The target was peptide deformylase 2 from Pseudomonadota.

Target sequence: MIRNILKMGDERLLRIAPPVPAEMFGSSELETLIADMFETMHSVGGVGLAAPQIGIDLQLVIFGFERSERYPQAEAVPQTILLNPLITPLHPGVEEGWEGCLSVPGLRGMVDRYQSIRYEGFDPDGQPIERIAHGFHARVVQHECDHLIGRLYPSRITDFSKFGFMDVMFPDMDPNADE

Starting minibinder: RRRRLTVEEIAARPRELALRWLVQMGRPIFGETPDPYARPVPRDPEETRAHLDRFAAMPDDSPRARAFREAAALVSGGGDPVEAVMILREGLAQ

In silico complex, binder last:
């Protein structure tokens, strides 16, 4: 089922989310939620989605793609379901990059993210995930996990001359392209 | 076939992660940095505990600081990370 995506201004996007409780792992409720999240993300061509963006108050993110029309230069990111994550930067080096968000429609902004991170968490069956990610993979994970601590990408912008409407700043991009 | 993990096995795994997560969340609360990720969190449990103890000792009596101390004490005492995060969230909303 396609879920309604909350937009910036909704206070539910500004909350820290609780962890997915142990009882929910392996449940049909969680399986249905994850299926709806993927259907929702794919319906708008997104590269990631966090449960709070559809009004679900849980530390749960999905992300990944083989090729993205909105990020055609980006390397593939493995399709992932990540529960109860912890992000650790591996060094202080950051890289700027353009971001958009399904909860901030029609806008793009330049955001610094750590170039290299370790991310840890669990899959839906409670098995541990631990990965090292760089570049765009690291950016996607950081962006999605920010939703779990109530942060939207505009809060991380330092240069507001690089924030604006996609149809003005990137006029050759498909106006139906996802965030 | 891999056996299914019990609820207790799943619940025990994240407590160490939750303590490290609380160090990250404490940084903006107690004024170390506005970005919780700006500094790495040690993987050593003793360094993690020492950092949480330092936050707990700060003379900040705001609702968010009280909630943080309660949440950190709960997880440190073997309590449920879900409950701890909800306590912290309530204090942040004040």
């Amino acid at each position: 089922m396609i879920r309604n995506i909350l937009k910036m201004g909704d206070e539910r996007l500004l909350r820290i989310a609780p962890p997915v409780p142990a009882e929910m792992f392996g449940s049909s409720e969680l399986e249905t939620l994850i299926a709806d999240m993927f259907e929702t993300m794919h319906s708008v061509g997104g590269v990631g989605l966090a449960a709070p963006q559809i009004g679900i108050d849980l530390q749960l993110v999905i992300f990944g793609f083989e090729r993205s029309e909105r990020y055609p230069q980006a390397e593939a990111v493995p399709q992932t379901i990540l529960l109860n994550p912890l992000i650790t930067p591996l060094h202080p080096g950051v890289e700027e990059g353009w971001e958009g968000c399904l909860s901030v429609p029609g806008l793009r902004g330049m955001v610094d993210r750590y170039q290299s991170i370790r991310y840890e968490g669990f899959d839906p069956d409670g098995q541990p995930i631990e990965r090292i990610a760089h570049g765009f993979h690291a950016r996607v994970v950081q962006h999605e996990c920010d939703h779990l601590i109530g942060r939207l990408y505009p809060s991380r912008i330092t240069d507001f001359s690089k924030f604006g409407f996609m149809d003005v700043m990137f006029p050759d991009m498909d106006p139906n392209a996802d965030e | 076939r891999r056996r299914r993990l019990t609820v207790e096995e799943i619940a025990a795994r994240p407590r160490e992660l939750a303590l490290r997560w609380l160090v990250q969340m404490g940084r903006p609360i107690f004024g170390e940095t506005p970005d919780p990720y700006a500094r790495p969190v040690p993987r050593d449990p003793e360094e993690t505990r020492a950092h949480l103890d330092r936050f707990a000792a700060m003379p900040d009596d705001s609702p968010r600081a009280r909630a943080f101390r309660e949440a950190a004490a709960l997880v440190s005492g073997g309590g449920d990370p879900v409950e701890a995060v909800m306590i912290l969230r309530e204090g942040l909303a004040q």

All structures and outcomes here were computed, not measured, with each effect inferred by comparing predicted interfaces.

## Round 1

The model suggested that R13->Q/Q24->D left affinity far below that of the starting design. Binder R13 had rested against target F122 and P128 and hydrogen-bonded to the G126 backbone, while binder Q24 had bonded to the backbone of target I87. Shorter side chains may not have reached these partners, but the variant could not be placed reliably.

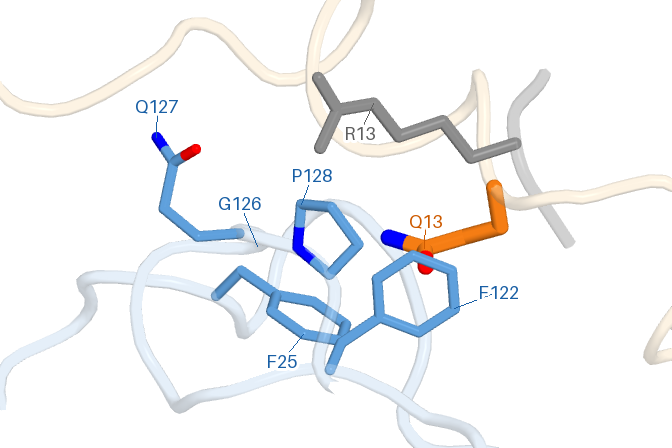
R13->Q overlaid on the earlier pose near target F122, G126 and P128, with the old side chain gray, the new one orange and target residues blue. Dashes in these pictures mark polar contacts in a single prediction; some don't hold up in repeat predictions, and the text doesn't count them.

## Round 2

R2->N/R20->W left the binder's predicted hold much looser. Binder R2 had touched target Q127, and binder R20 had lain on target L86 and formed a salt bridge with E120. Tryptophan offered bulk in place of charge, but with no dependable pose, neither replacement could be singled out.

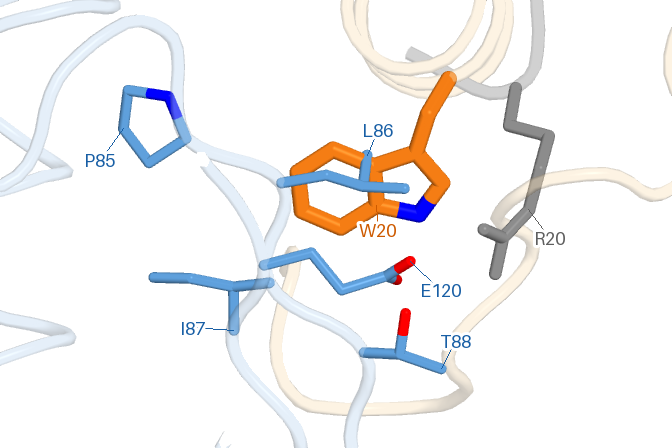
R20->W overlaid on the earlier pose, beside target L86 and E120.

## Round 3

P14->K/D35->Q was predicted to perform far worse than the starting design, and its placement was uncertain. Binder P14 had only grazed target F122, whereas binder D35 had hydrogen-bonded to target Y114 and paired with R156. Losing the negative charge beside that arginine was a plausible cost.

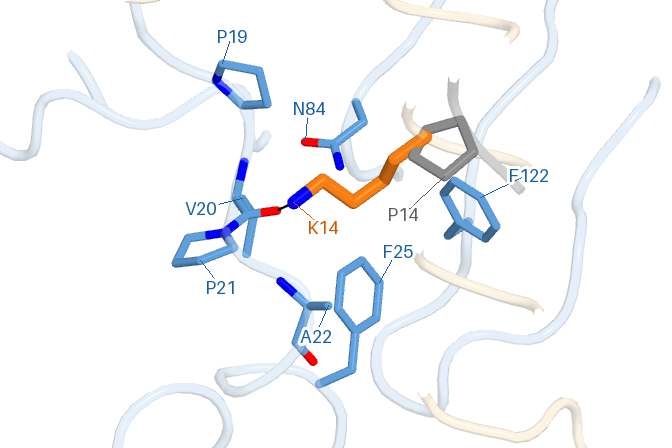
P14->K near target F25, N84 and F122.

## Round 4

With R27->Q/M86->L, predicted binding rose, and this became the best design so far. Neither residue at binder position 27 touched the target consistently. In helix 4, leucine sat on target P18 as methionine had, and elsewhere binder R4 gained contact with target G26. The less flexible leucine may have suited the proline ring, but the contacts did not clearly explain the gain.

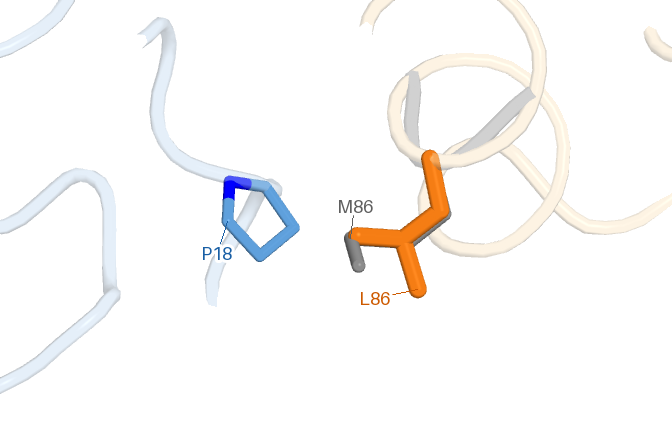
M86->L beside target P18.

## Round 5

W21->F/Y37->M was modelled as affinity-reducing and was dropped. In helix 1, binder W21 had contacted target L86, and phenylalanine reached I16 and I149 as well. In the binder's loop, methionine kept tyrosine's target neighbours I87, P89 and Y114. The contacts showed no obvious loss, though a flexible chain may have fitted that patch less well than a ring.

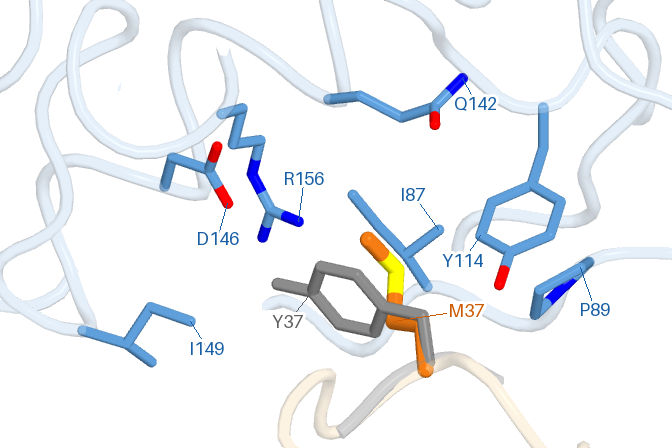
Y37->M among target I87, P89 and Y114.

## Round 6

Under Y37->F/R43->L, predicted affinity fell steeply and no trustworthy pose emerged. Phenylalanine kept the ring that had lain on target I87, P89 and Y114 but lacked its hydroxyl. Leucine could not reproduce the salt bridges from binder R43 to target E120 and E130, which may have outweighed any relief from repulsion by target R118.

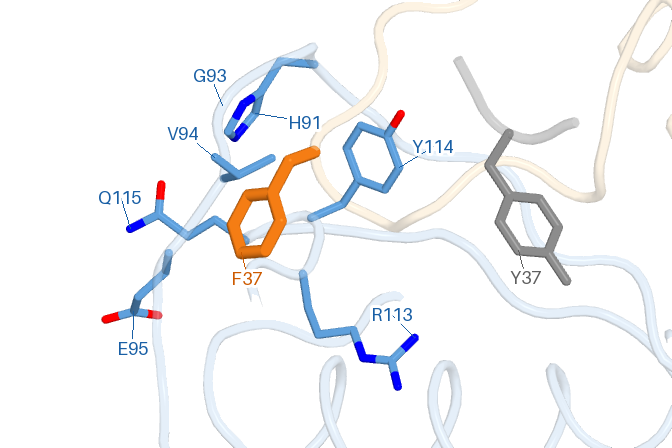
Y37->F overlaid on the earlier pose, near target H91, R113 and Y114.

## Round 7

The model put affinity far lower after R13->L/R89->K, without settling on a pose. Leucine lacked the side-chain donors with which binder R13 could bond to target G126. Binder R89 had bridged to target D57 and bonded to the I16 backbone, despite nearby R15. Lysine retained the charge, but perhaps could not serve both partners as arginine's broad tip had.

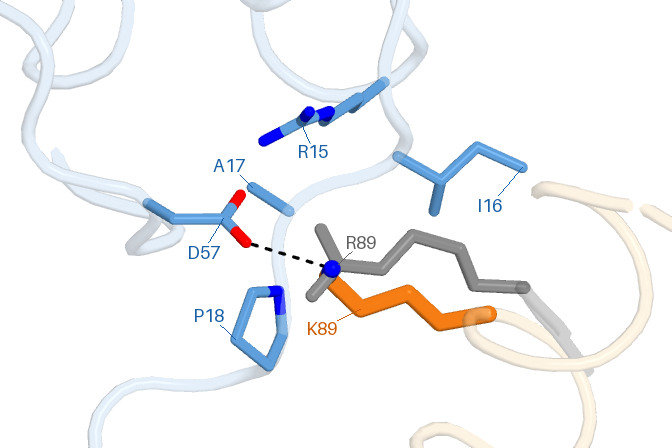
R89->K near target R15, I16 and D57.

## Round 8

D35->E/V82->L loosened the computed hold relative to the best design so far. The longer acid kept the salt bridge to target R156 and added R151, but gave up the hydrogen bond to Y114. In helix 4, leucine touched target P19 but not P21, and binder V85 lost target P18. Despite new contacts elsewhere, the shorter side chains may have fitted better.

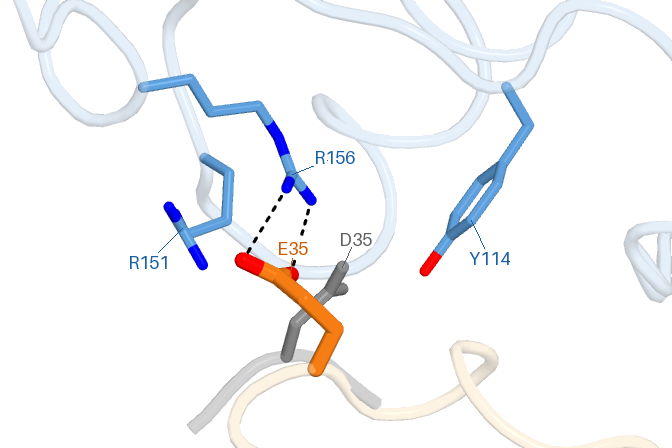
D35->E beside target Y114, R151 and R156.

## Round 9

The R20->Y/L86->F variant performed far worse than the best design so far in the prediction. Rings replaced binder R20, which had met target L86 and E120, and the binder's own L86, which had rested on target P18. Lost charge or crowding could have contributed, but the pose was too uncertain to tell.

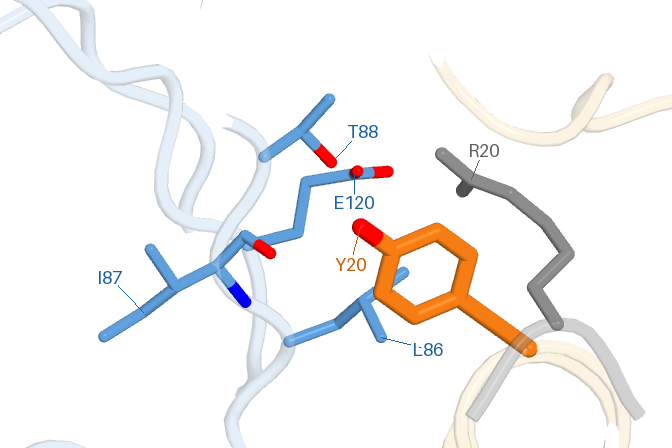
R20->Y overlaid on the earlier pose, near target L86 and E120.

## Round 10

L5->Y/L17->R sent predicted binding sharply down, leaving no credible pose. Binder L5 had lain along target G126 and Q127, and binder L17 against target L86 and E120. Although an acid was nearby, arginine may have been poorly tolerated on this partly hydrophobic strand surface.

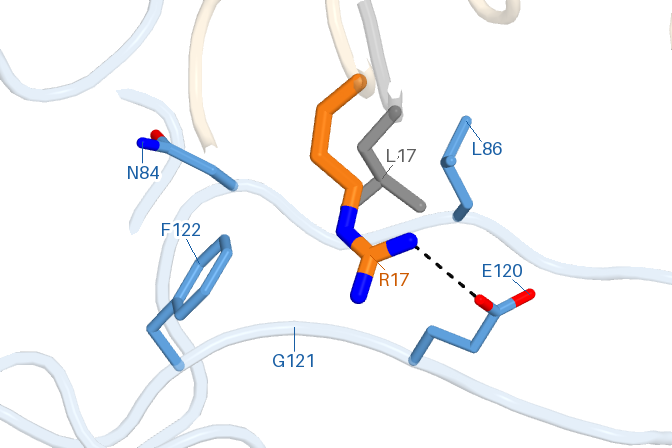
L17->R near target L86, E120 and F122.

## Round 11

R20->H/L92->Y was strongly affinity-reducing in the model. Histidine, shorter and mostly neutral, was unlikely to preserve binder R20's pairing with target E120. Tyrosine added bulk where binder L92 had only brushed target I16. Without a reliable complex, the cause stayed open.

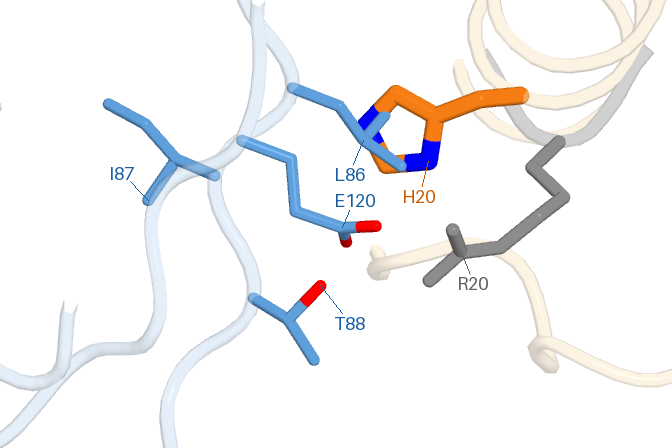
R20->H overlaid on the earlier pose, beside target L86 and E120.

## Round 12

Under V7->K/P14->S, predicted affinity went up, and both replacements joined the best design so far. Binder V7 had contacted target E23, while lysine only skimmed E23 and F25. Serine, like proline, touched target F122. Binder R13 gained a salt bridge to target E120, I10 reached target F122, and L5 moved from target G126 to P128, while R4 left target G26. Removing proline may have let helix 1 settle differently, though lysine near an acid could also have helped.

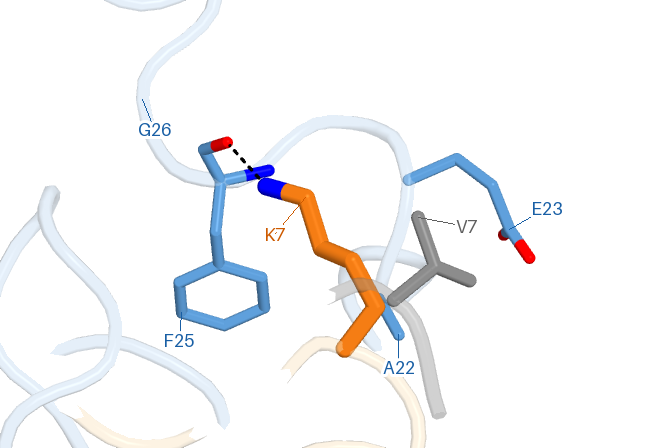
V7->K near target E23 and F25.

## Round 13

The model suggested that K7->I/R13->W lowered affinity. Binder position 7 stayed marginal, and tryptophan kept the contact with target F122 but lost the salt bridge to E120. Binder M25 and P36 also left target I149. Together with rounds 1 and 7, this pointed to a preference for arginine's long, charged side chain at position 13.

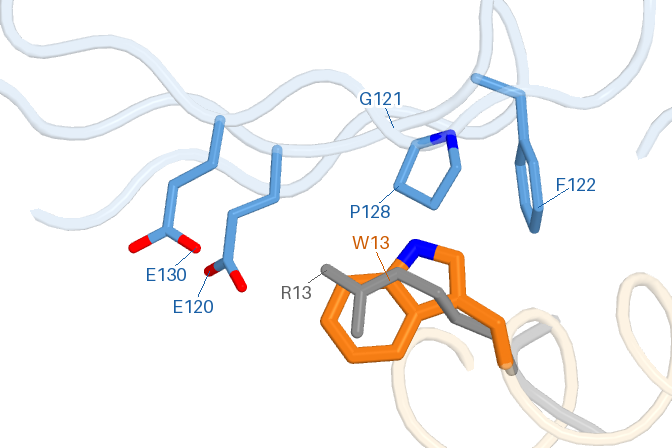
R13->W beside target E120 and F122.

## Round 14

L5->I/R20->F left the predicted hold about as it was, and the pair was not kept. Isoleucine met target G126 and Q127 instead of P128. Phenylalanine stayed on target L86 but gave up the salt bridge to E120, so neither the charge nor the absence of a ring was essential here. Binder R13, which had paired with E120 since round 12, may have made the loss tolerable.

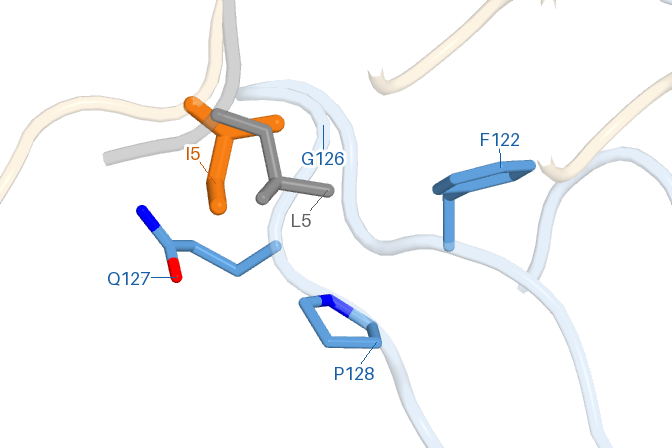
L5->I near target G126, Q127 and P128.

## Round 15

Y37->W/R89->N was computed to perform worse than the best design so far. Tryptophan kept tyrosine's contacts and extended to target C145, D146 and I149, but binder W21 and M25 lost I149. Asparagine bonded to the backbone of target I16 and A17, yet lacked arginine's packing and its salt bridge to D57. The larger ring's extra reach apparently did not offset these losses.

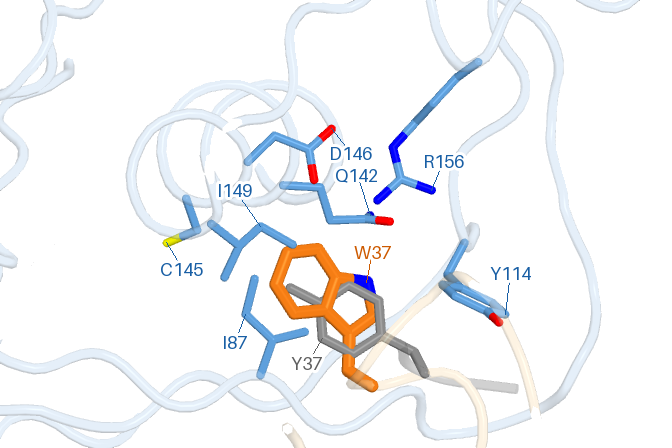
Y37->W among target I87, Y114, D146 and I149.

## Round 16

With Q24->F/L92->M, predicted binding was down. Phenylalanine lay on target L86 and I149 but could not make glutamine's hydrogen bond to the I87 backbone, and binder W21 lost target L86. Methionine contacted target I16 as leucine had. The strand's backbone probably favored a polar partner, though neither replacement was tested alone.

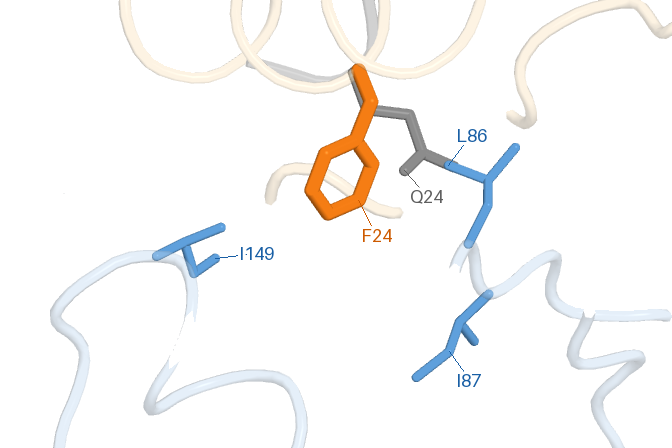
Q24->F beside target L86, I87 and I149.

## Round 17

P36->L/R43->H was predicted to reduce affinity. Binder P36 had sat on target I149, whereas leucine merely brushed Y114 and R156. Histidine hardly reached target E120 and lost arginine's salt bridges to E120 and E130. Binder D35 also parted from target R156, so weakened charge pairing along the loop was a likely cause.

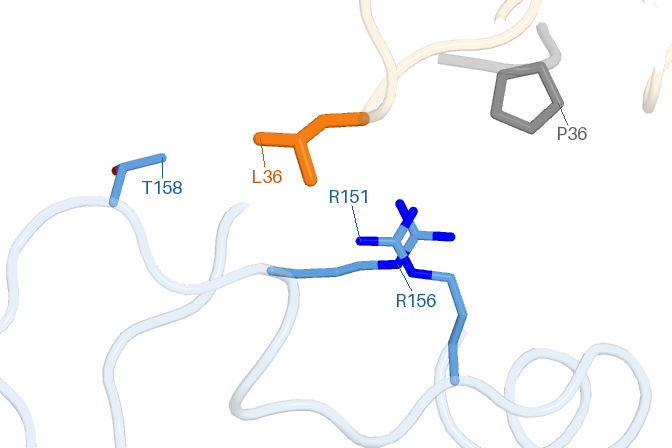
P36->L near target R151 and R156, with the old binder overlaid on the new pose.

## Round 18

Under S14->M/P36->S, predicted affinity held roughly steady, and the pair was not kept. Methionine added target A22 and F25 to serine's contact with F122, and binder R13 gained a salt bridge to target E130. The new serine at position 36 scarcely touched target I149, which binder W21 and M25 also lost. Gains and losses may have cancelled.

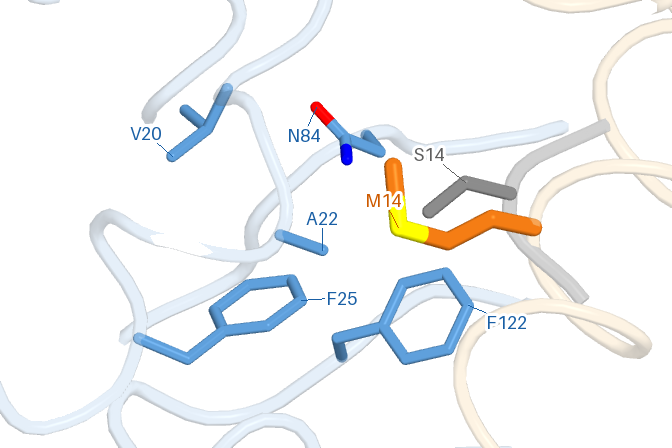
S14->M near target A22, F25 and F122.

## What the predictions favored

The best design overall came from round 12 and carried V7->K/P14->S/R27->Q/M86->L. It was predicted to bind far better than the start, with a confidently modelled interface.

Final minibinder: RRRRLTKEEIAARSRELALRWLVQMGQPIFGETPDPYARPVPRDPEETRAHLDRFAAMPDDSPRARAFREAAALVSGGGDPVEAVLILREGLAQ

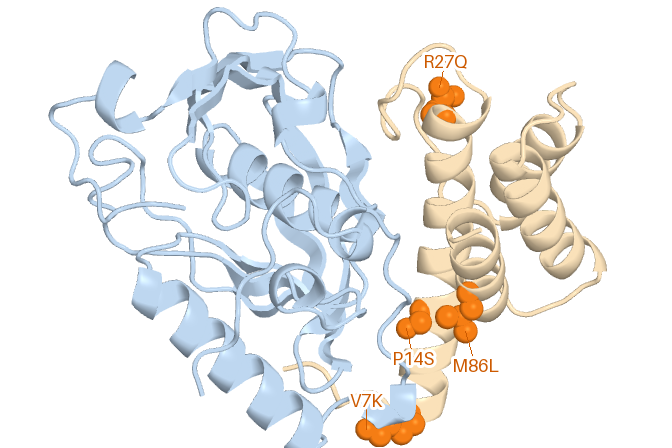
The final complex, with the target pale blue, the binder pale orange and side chains differing from the start as orange spheres.

Replacements always came in pairs, so preferences at single positions remained inferences. The predictions favored a hydrophobic face on helix 1, with binder I10, L17, W21 and M25 covering target F25, F122, L86 and I149. Helix 4 added aliphatic side chains at 82, 85, 86, 88 and 92 over target I16, P18 and P19, and binder Y37 supplied a ring against target I87, P89 and Y114.

Around these patches, the predictions favored polar side chains of the right length: binder R13 for target E120, R43 for E120 and E130, and R89 for D57 and the I16 backbone. Binder D35 suited target Y114 and R156, and Q24 suited the I87 backbone.

Every variant that altered binder position 13, 24, 35, 37, 43 or 89 was predicted to be worse, even with a conservative replacement, so those changes were the ones to avoid. Positions 5, 14, 20 and 36 each tolerated some alternatives, and the predicted gains came from modest changes that left the main polar anchors in place.